# Designing a minibinder against a DUF192 domain-containing protein

The target is a DUF192 domain-containing protein from Methanosarcinales.

Target sequence: MMLLKYDGTPIATHIECVTTMFRMMRGLMFRRKVPDDYAMVFVFPKPRNGSIHTLFMRFPIDVIFLNNDKIIIDIARLNPWTGYKHVRNVSYIIEMNAGVSDRYELATGTRLIFDTVATSISDQA

Starting binder sequence: NSEDVEELIDEAIKELVEQNKKLAKKIAKKDKGLSKEELYDALEEKAGSEVKKKLMALMALMEELEDEN

The two are predicted to dock like this:
Amino acid sequence: MMLLKYDGTPIATHIECVTTMFRMMRGLMFRRKVPDDYAMVFVFPKPRNGSIHTLFMRFPIDVIFLNNDKIIIDIARLNPWTGYKHVRNVSYIIEMNAGVSDRYELATGTRLIFDTVATSISDQA
Amino acid sequence: NSEDVEELIDEAIKELVEQNKKLAKKIAKKDKGLSKEELYDALEEKAGSEVKKKLMALMALMEELEDEN
């Protein structure tokens, strides 16, 4: 499974999808680091308000908020312990190492390509 | 309803982050030579245990809510 920019450029190849609010609250807490090509993808079954915190984070992150069309509606860079971001009408949130959004020139209006079916549902239903 | 409980949990997390922001400002004002890593270490030392207790309680509540659905 891969995270791609609209033109097919690979952004991340190590994808972890989370679908429960418990897993979303934990996020990347306590991890010492993640690979350079890592992304955690939060999947909401229907659009809702989405919030990210950085309590117990050990490294800064880029957070990408997407609507149901997988178009970026907001981007933030959050530092450990002191980061909080709230965005309305979100269908997906993506957390990556800080700097990735700059590297791939991600901006509001950018469409991303990814598939959540294989990894996003714990019981494959 | 479960959406109201989720909003209360989110508000509680937001407040924990705001408390950390205030503490970070106090630490940085007292010691202006700290690197970012030293600041994060100081935050963890001063507030980490209390934040962990509160956050783990909120996560357990969220897990309980999801298990009942």

All structures here are predicted, and every judgment of binding is computed from them rather than measured.

## 1. L16E, N20K, K52Y and L55V

The starting binder is the first working design. In its first helix, L16 touches target L55 and N20 hydrogen-bonds to the backbone of target W81. In its second, K52 meets target F56, and the binder's own L55 lies against target M29, L55 and F56.

In silico, this variant's affinity falls far below the working design's. Y52 adds contact with target F30, but V55 hardly reaches the target and K20 loses the hydrogen bond. Shortening one leucine and replacing another with a charged residue probably weakens a hydrophobic patch.

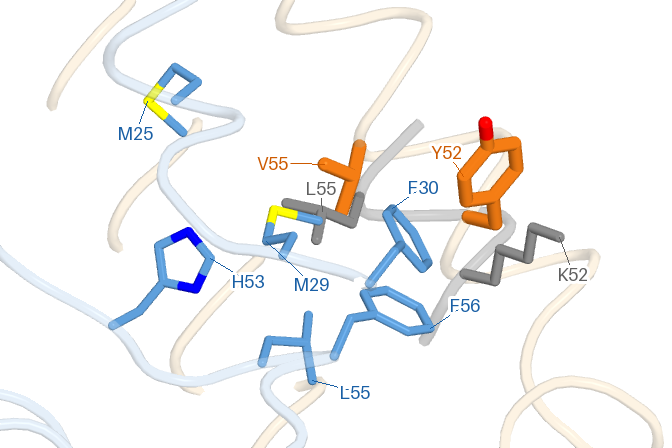
Binder changes L55V and K52Y beside target M29, F30, L55 and F56, with old side chains gray, new ones orange and target residues blue. Dashes in these pictures mark polar contacts in a single prediction; the discussion ignores those that don't recur across predictions.

## 2. D10E, I13M, M62I and E66F

Binder D10 hydrogen-bonds to target S51 and Y84, I13 touches H53, and M62 meets M21 and M25. Binder E66 hydrogen-bonds to the backbone of target M21 and F22.

The predicted bond with the target is much weaker than in the working design. E10 gains a hydrogen bond to target H86, and M13 and I62 broaden their contacts. However, phenylalanine cannot make E66's hydrogen bonds, and binder N20 loses its own. These losses may outweigh the gains.

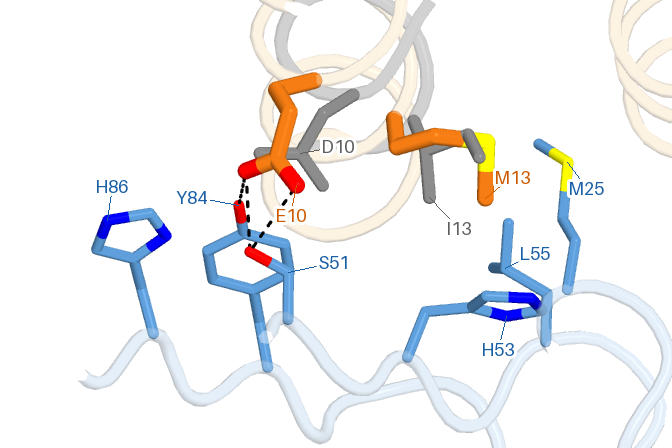
Binder changes D10E and I13M near target M25, S51, H53, Y84 and H86.

## 3. I9Y, D10A, Y40E and M59Q

Binder I9 touches target M25, and D10 bonds to S51 and Y84. Binder Y40 rests against the target's N79–W81 loop, while M59 spans F22, M25 and R26.

These changes are predicted to undermine the interaction. Y9 still meets target M25, but A10 cannot make the hydrogen bonds, E40 retains only P80, and Q59 only M25. Contact thins in several places, so no single cause stands out.

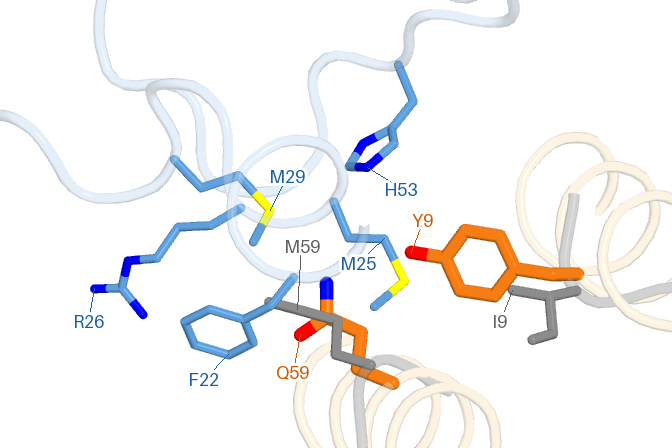
Binder changes M59Q and I9Y near target F22, M25, R26 and M29.

## 4. Y40F

This change removes the hydroxyl from binder Y40, which lies against target N79, P80 and W81.

Y40F leaves the binder's modelled hold about as it was. Phenylalanine keeps the same neighbors, suggesting that the hydroxyl contributes little. The working design retains tyrosine.

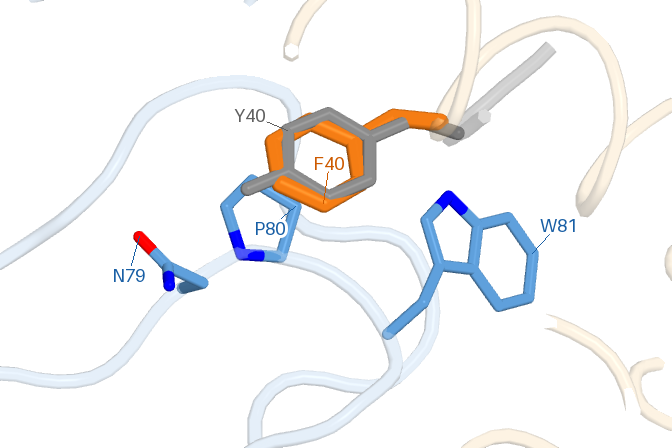
Binder change Y40F beside target N79, P80 and W81.

## 5. G48A

Binder G48, in the second helix, only grazes target F56 and W81. Alanine adds a methyl group.

The variant's computed affinity declines relative to the working design. A48 now presses against target F56. Glycine may allow a close approach that even a methyl group obstructs.

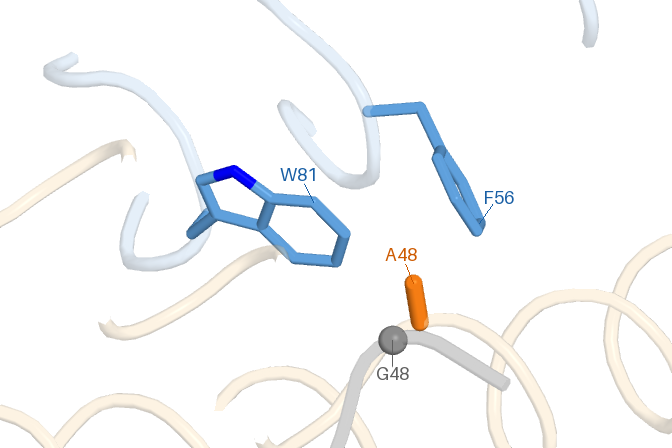
Binder change G48A beside target F56 and W81.

## 6. E63K

Binder E63, near the end of the second helix, touches target F22. Lysine reverses its charge.

The predicted bond is stronger, and this variant becomes the working design. K63 touches the same residue, so the contacts do not explain the gain. Lysine's longer hydrocarbon stem and positive charge may suit an aromatic neighbor better.

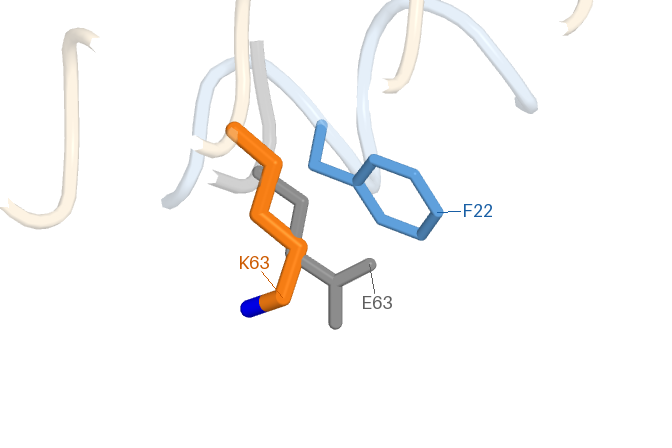
Binder change E63K beside target F22.

## 7. E6R, L16F, L55N and E66R

Binder E6 forms a salt bridge with target R48. Binder L16 and L55 both touch target L55, and E66 bonds to the backbone of target M21 and F22.

In the model, these changes severely undermine the interaction, and the binder shifts position. R6 brings a like charge near target R48, F16 and N55 lose steady contact, and R66 meets F30 instead. A new salt bridge from binder E44 to target R58 apparently cannot replace the lost hydrophobic contacts and hydrogen bonds.

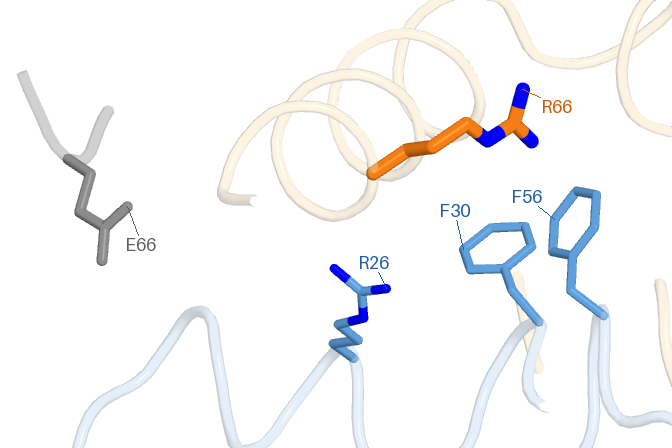
Binder change E66R with target R26, F30 and F56, the old binder overlaid on the new pose.

## 8. E6K, I13L, L16M and L43R

Binder E6 pairs with target R48, while I13, L16 and L43 touch target H53, L55 and W81 respectively.

The changes leave the predicted hold far looser than the working design's. No reliable binding arrangement emerges, so the new contacts are unknown. Repulsion from target R48 or a charge replacing hydrophobic L43 could contribute.

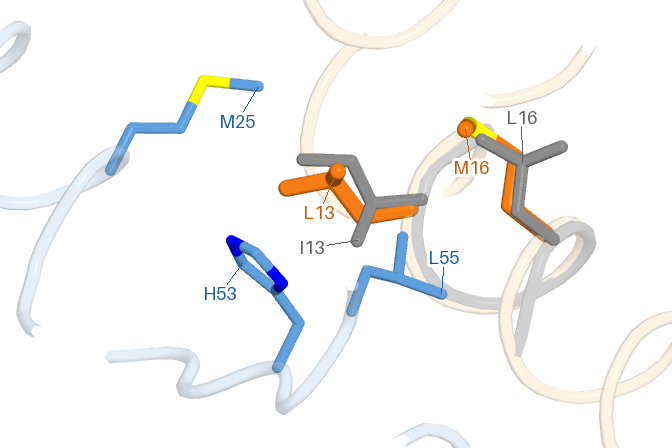
Binder changes I13L and L16M near target M25, H53 and L55.

## 9. E6I

Here an uncharged side chain replaces binder E6, the salt-bridge partner of target R48.

In silico, affinity is on par with the working design, which keeps E6. I6 merely brushes target M21 and R48. The salt bridge therefore seems dispensable, perhaps because water competes for both charges.

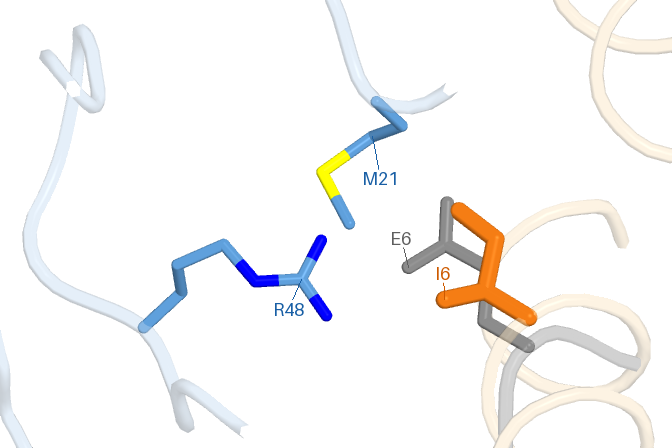
Binder change E6I near target M21 and R48.

## 10. M62Y

Binder M62 lies against target M21 and M25. Tyrosine replaces its flexible chain with a ring.

The modelled bond is weaker than in the working design. Y62 has the same partners, so the contacts offer no explanation, though a bulky, rigid ring may fit poorly against the methionines.

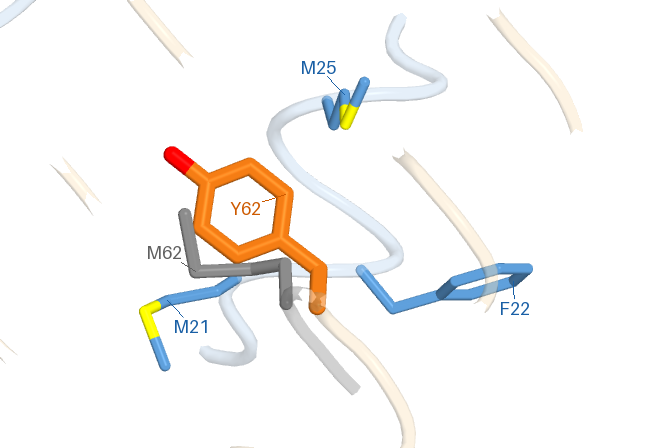
Binder change M62Y beside target M21, F22 and M25.

## 11. E6K, K14Q, Y40E and E66L

Binder E6 pairs with target R48, K14 touches Y84, Y40 meets P80 and W81, and E66 bonds to the backbone of M21 and F22.

These changes are predicted to undermine the interaction greatly. Q14 keeps its contact, but K6 sits near the like charge of target R48, E40 loses W81, and L66 makes no lasting contact. Binder D10 also loses its hydrogen bonds, so the damage probably extends across both helices.

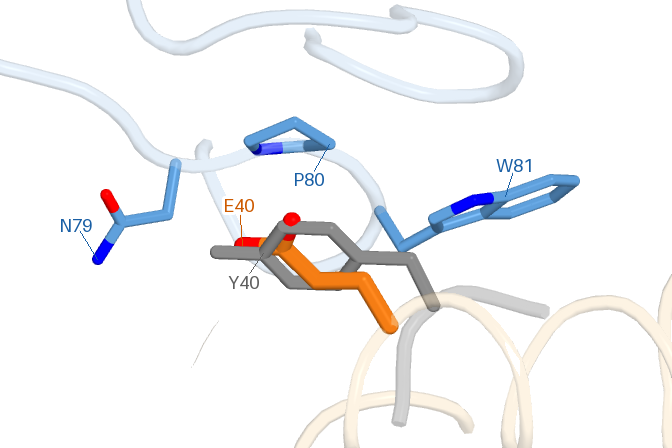
Binder change Y40E beside target N79, P80 and W81.

## 12. D10L, K21M, M56F and E66K

Binder D10 and E66 supply hydrogen bonds to the target, while binder K21 and M56 touch target T82 and F30 respectively.

The changes leave the computed hold much looser. M21 and F56 of the binder keep those contacts, but L10 scarcely reaches target S51 and Y84. K66 gives up the backbone bonds and approaches positively charged target R48. Losing both carboxylates is a likely cause.

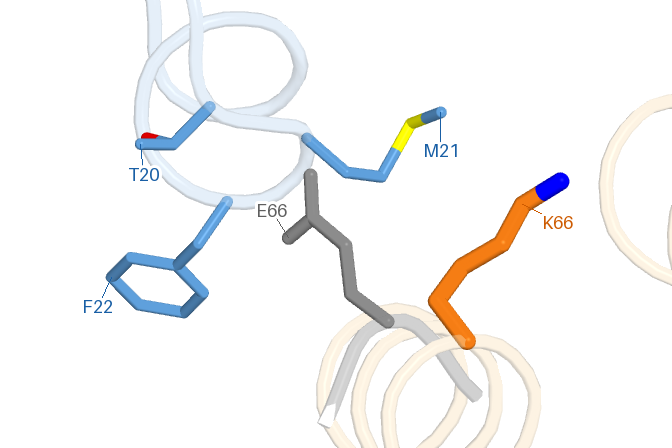
Binder change E66K beside target T20, M21 and F22.

## 13. D10Y, I13M, G48H and K63R

Binder D10 bonds to target S51 and Y84, I13 touches H53, G48 skims F56 and W81, and K63 meets F22.

Predicted affinity drops far below the working design's. Y10 trades its side-chain hydrogen bonds for contact with target M21 and M25 and a backbone bond to Y84. M13 adds target M25, R63 keeps F22, and H48 meets F56. Binder Y40 and V51 lose contact with target W81 and L55, consistent with crowding at position 48, though that change is not isolated here.

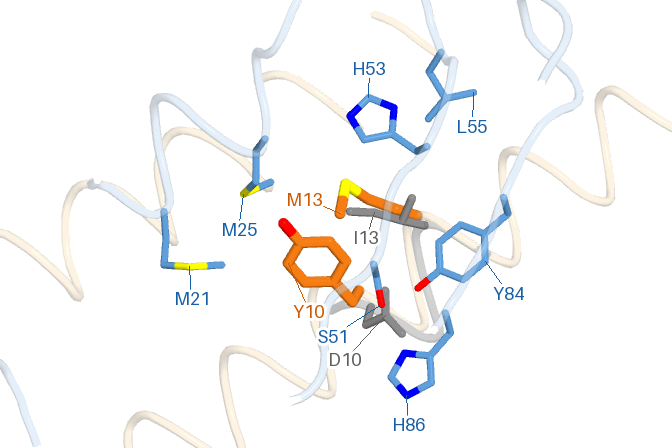
Binder changes D10Y and I13M near target M21, M25, S51, H53 and Y84.

## 14. L16Y, K21Y, K63R and E66Q

Binder L16, K21 and K63 touch target L55, T82 and F22 respectively, and E66 bonds to the backbone of target M21 and F22.

The bond is expected to be far weaker than in the working design. The binder's placement is too uncertain to assign contacts. Added bulk on the first helix and the lost charge at position 66 are both possible causes.

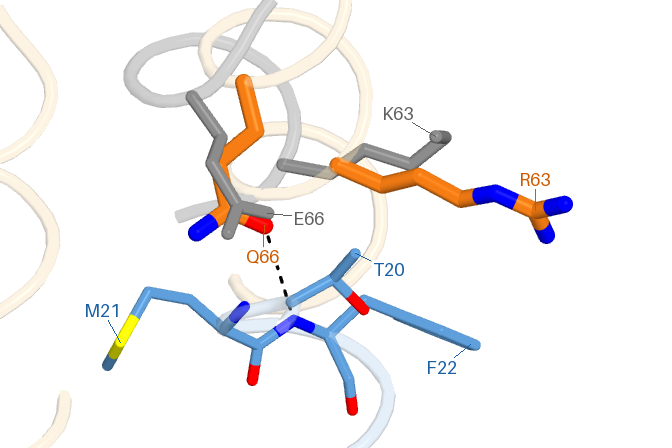
Binder changes E66Q and K63R near target T20, M21 and F22.

## 15. E66P

Proline alone replaces binder E66, which touches target T20 and M21 and bonds to the backbone of M21 and F22.

E66P undermines the modelled interaction, and P66 makes no stable contact. Target M21 and F22 begin a helix, where exposed backbone NH groups welcome a carboxylate. Proline probably forfeits this capping and may also distort the binder's helix.

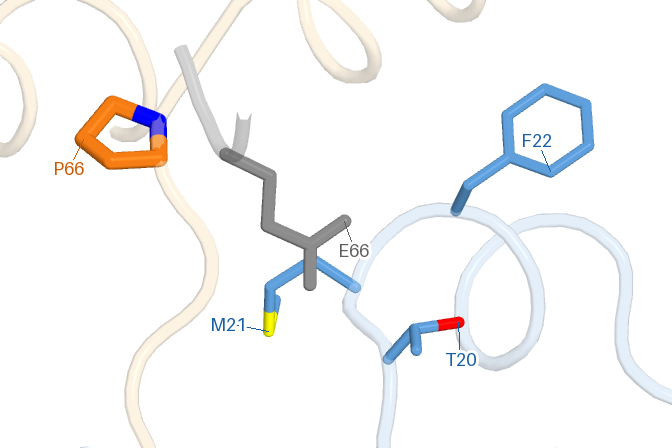
Binder change E66P beside target T20, M21 and F22.

## 16. K21Q, E44K, M62Q and E66D

Binder K21 touches target T82, E44 meets W81, M62 lies against M21 and M25, and E66 bonds to the backbone of M21 and F22.

These changes leave the predicted hold tighter, and all four enter the working design. Q21 adds a hydrogen bond to the backbone of target T82, K44 stays against W81, and Q62 extends to F22. D66 preserves both backbone bonds with a shorter carboxylate side chain. Adding contacts while keeping the cap plausibly helps, but no change can be credited individually.

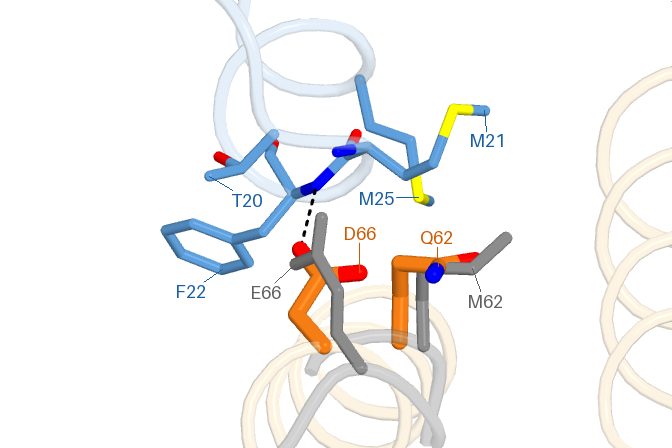
Binder changes E66D and M62Q beside target T20, M21, F22 and M25.

## 17. I13V

Binder I13 rests against target H53. Valine is one carbon smaller.

Computed affinity is on par with the working design, which keeps isoleucine. V13 still reaches target H53, so the extra carbon appears unnecessary.

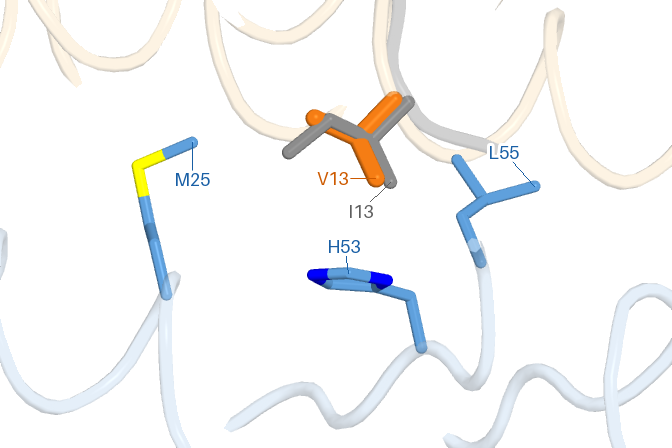
Binder change I13V near target M25, H53 and L55.

## 18. E6G, Y40F, L43I and M56L

Binder E6 pairs with target R48. Y40 lies along the target's N79–W81 loop and now hydrogen-bonds to N79, L43 touches W81, and M56 only brushes M29 and F30.

The predicted bond is about as strong as in the working design, which stands unchanged. G6 and L56 make no steady contact, F40 keeps target N79 and P80 without the hydrogen bond, and I43 retains W81. This again suggests that the salt bridge and the tyrosine hydroxyl matter little.

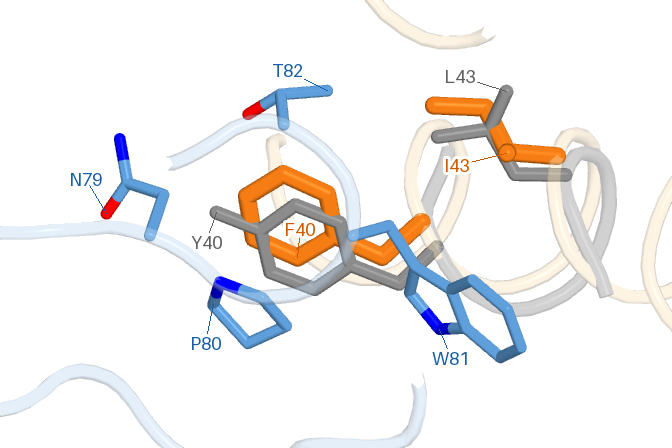
Binder changes Y40F and L43I beside target N79, P80, W81 and T82.

## The resulting design

The best design is variant 16, carrying K21Q, E44K, M62Q, E63K and E66D. It is predicted to bind far better than the starting binder, with a confidently modelled interface.

Final binder sequence: NSEDVEELIDEAIKELVEQNQKLAKKIAKKDKGLSKEELYDALKEKAGSEVKKKLMALMALQKELDDEN

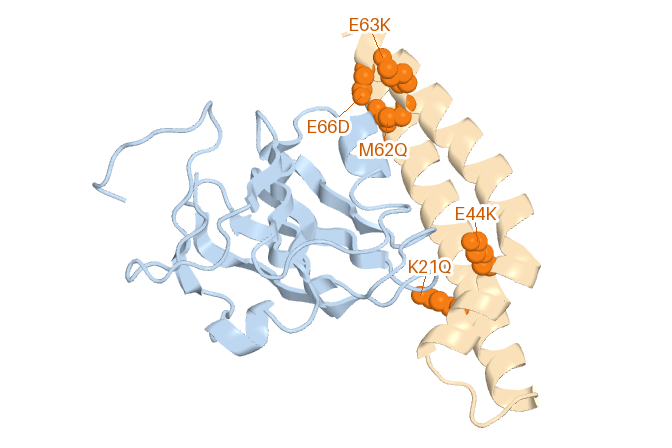
The final complex, with the target pale blue, the binder pale orange and side chains that differ from the start as orange spheres.

## What this target wants from a binder

The predictions favor a hydrophobic center, with binder L16, V17, V51, L55 and M59 covering target M25, M29, L55 and F56, and glycine leaving room at binder position 48. Around it, they favor carboxylates at binder position 10, facing target S51 and Y84, and at 66, facing the backbone of M21 and F22. Binder N20 and Q21 supply hydrogen bonds to the backbone of target W81 and T82.

Lysine is preferred to glutamate at binder position 63, while Q21, K44, Q62 and D66 are supported only as a group. Position 40 accepts tyrosine or phenylalanine, position 13 accepts isoleucine or valine, and position 6 can do without its salt bridge.

Single changes argue against alanine at 48, tyrosine at 62 and proline at 66. Combined changes also caution, less conclusively, against shrinking binder L55, removing either key carboxylate, or placing positive charge near target R48.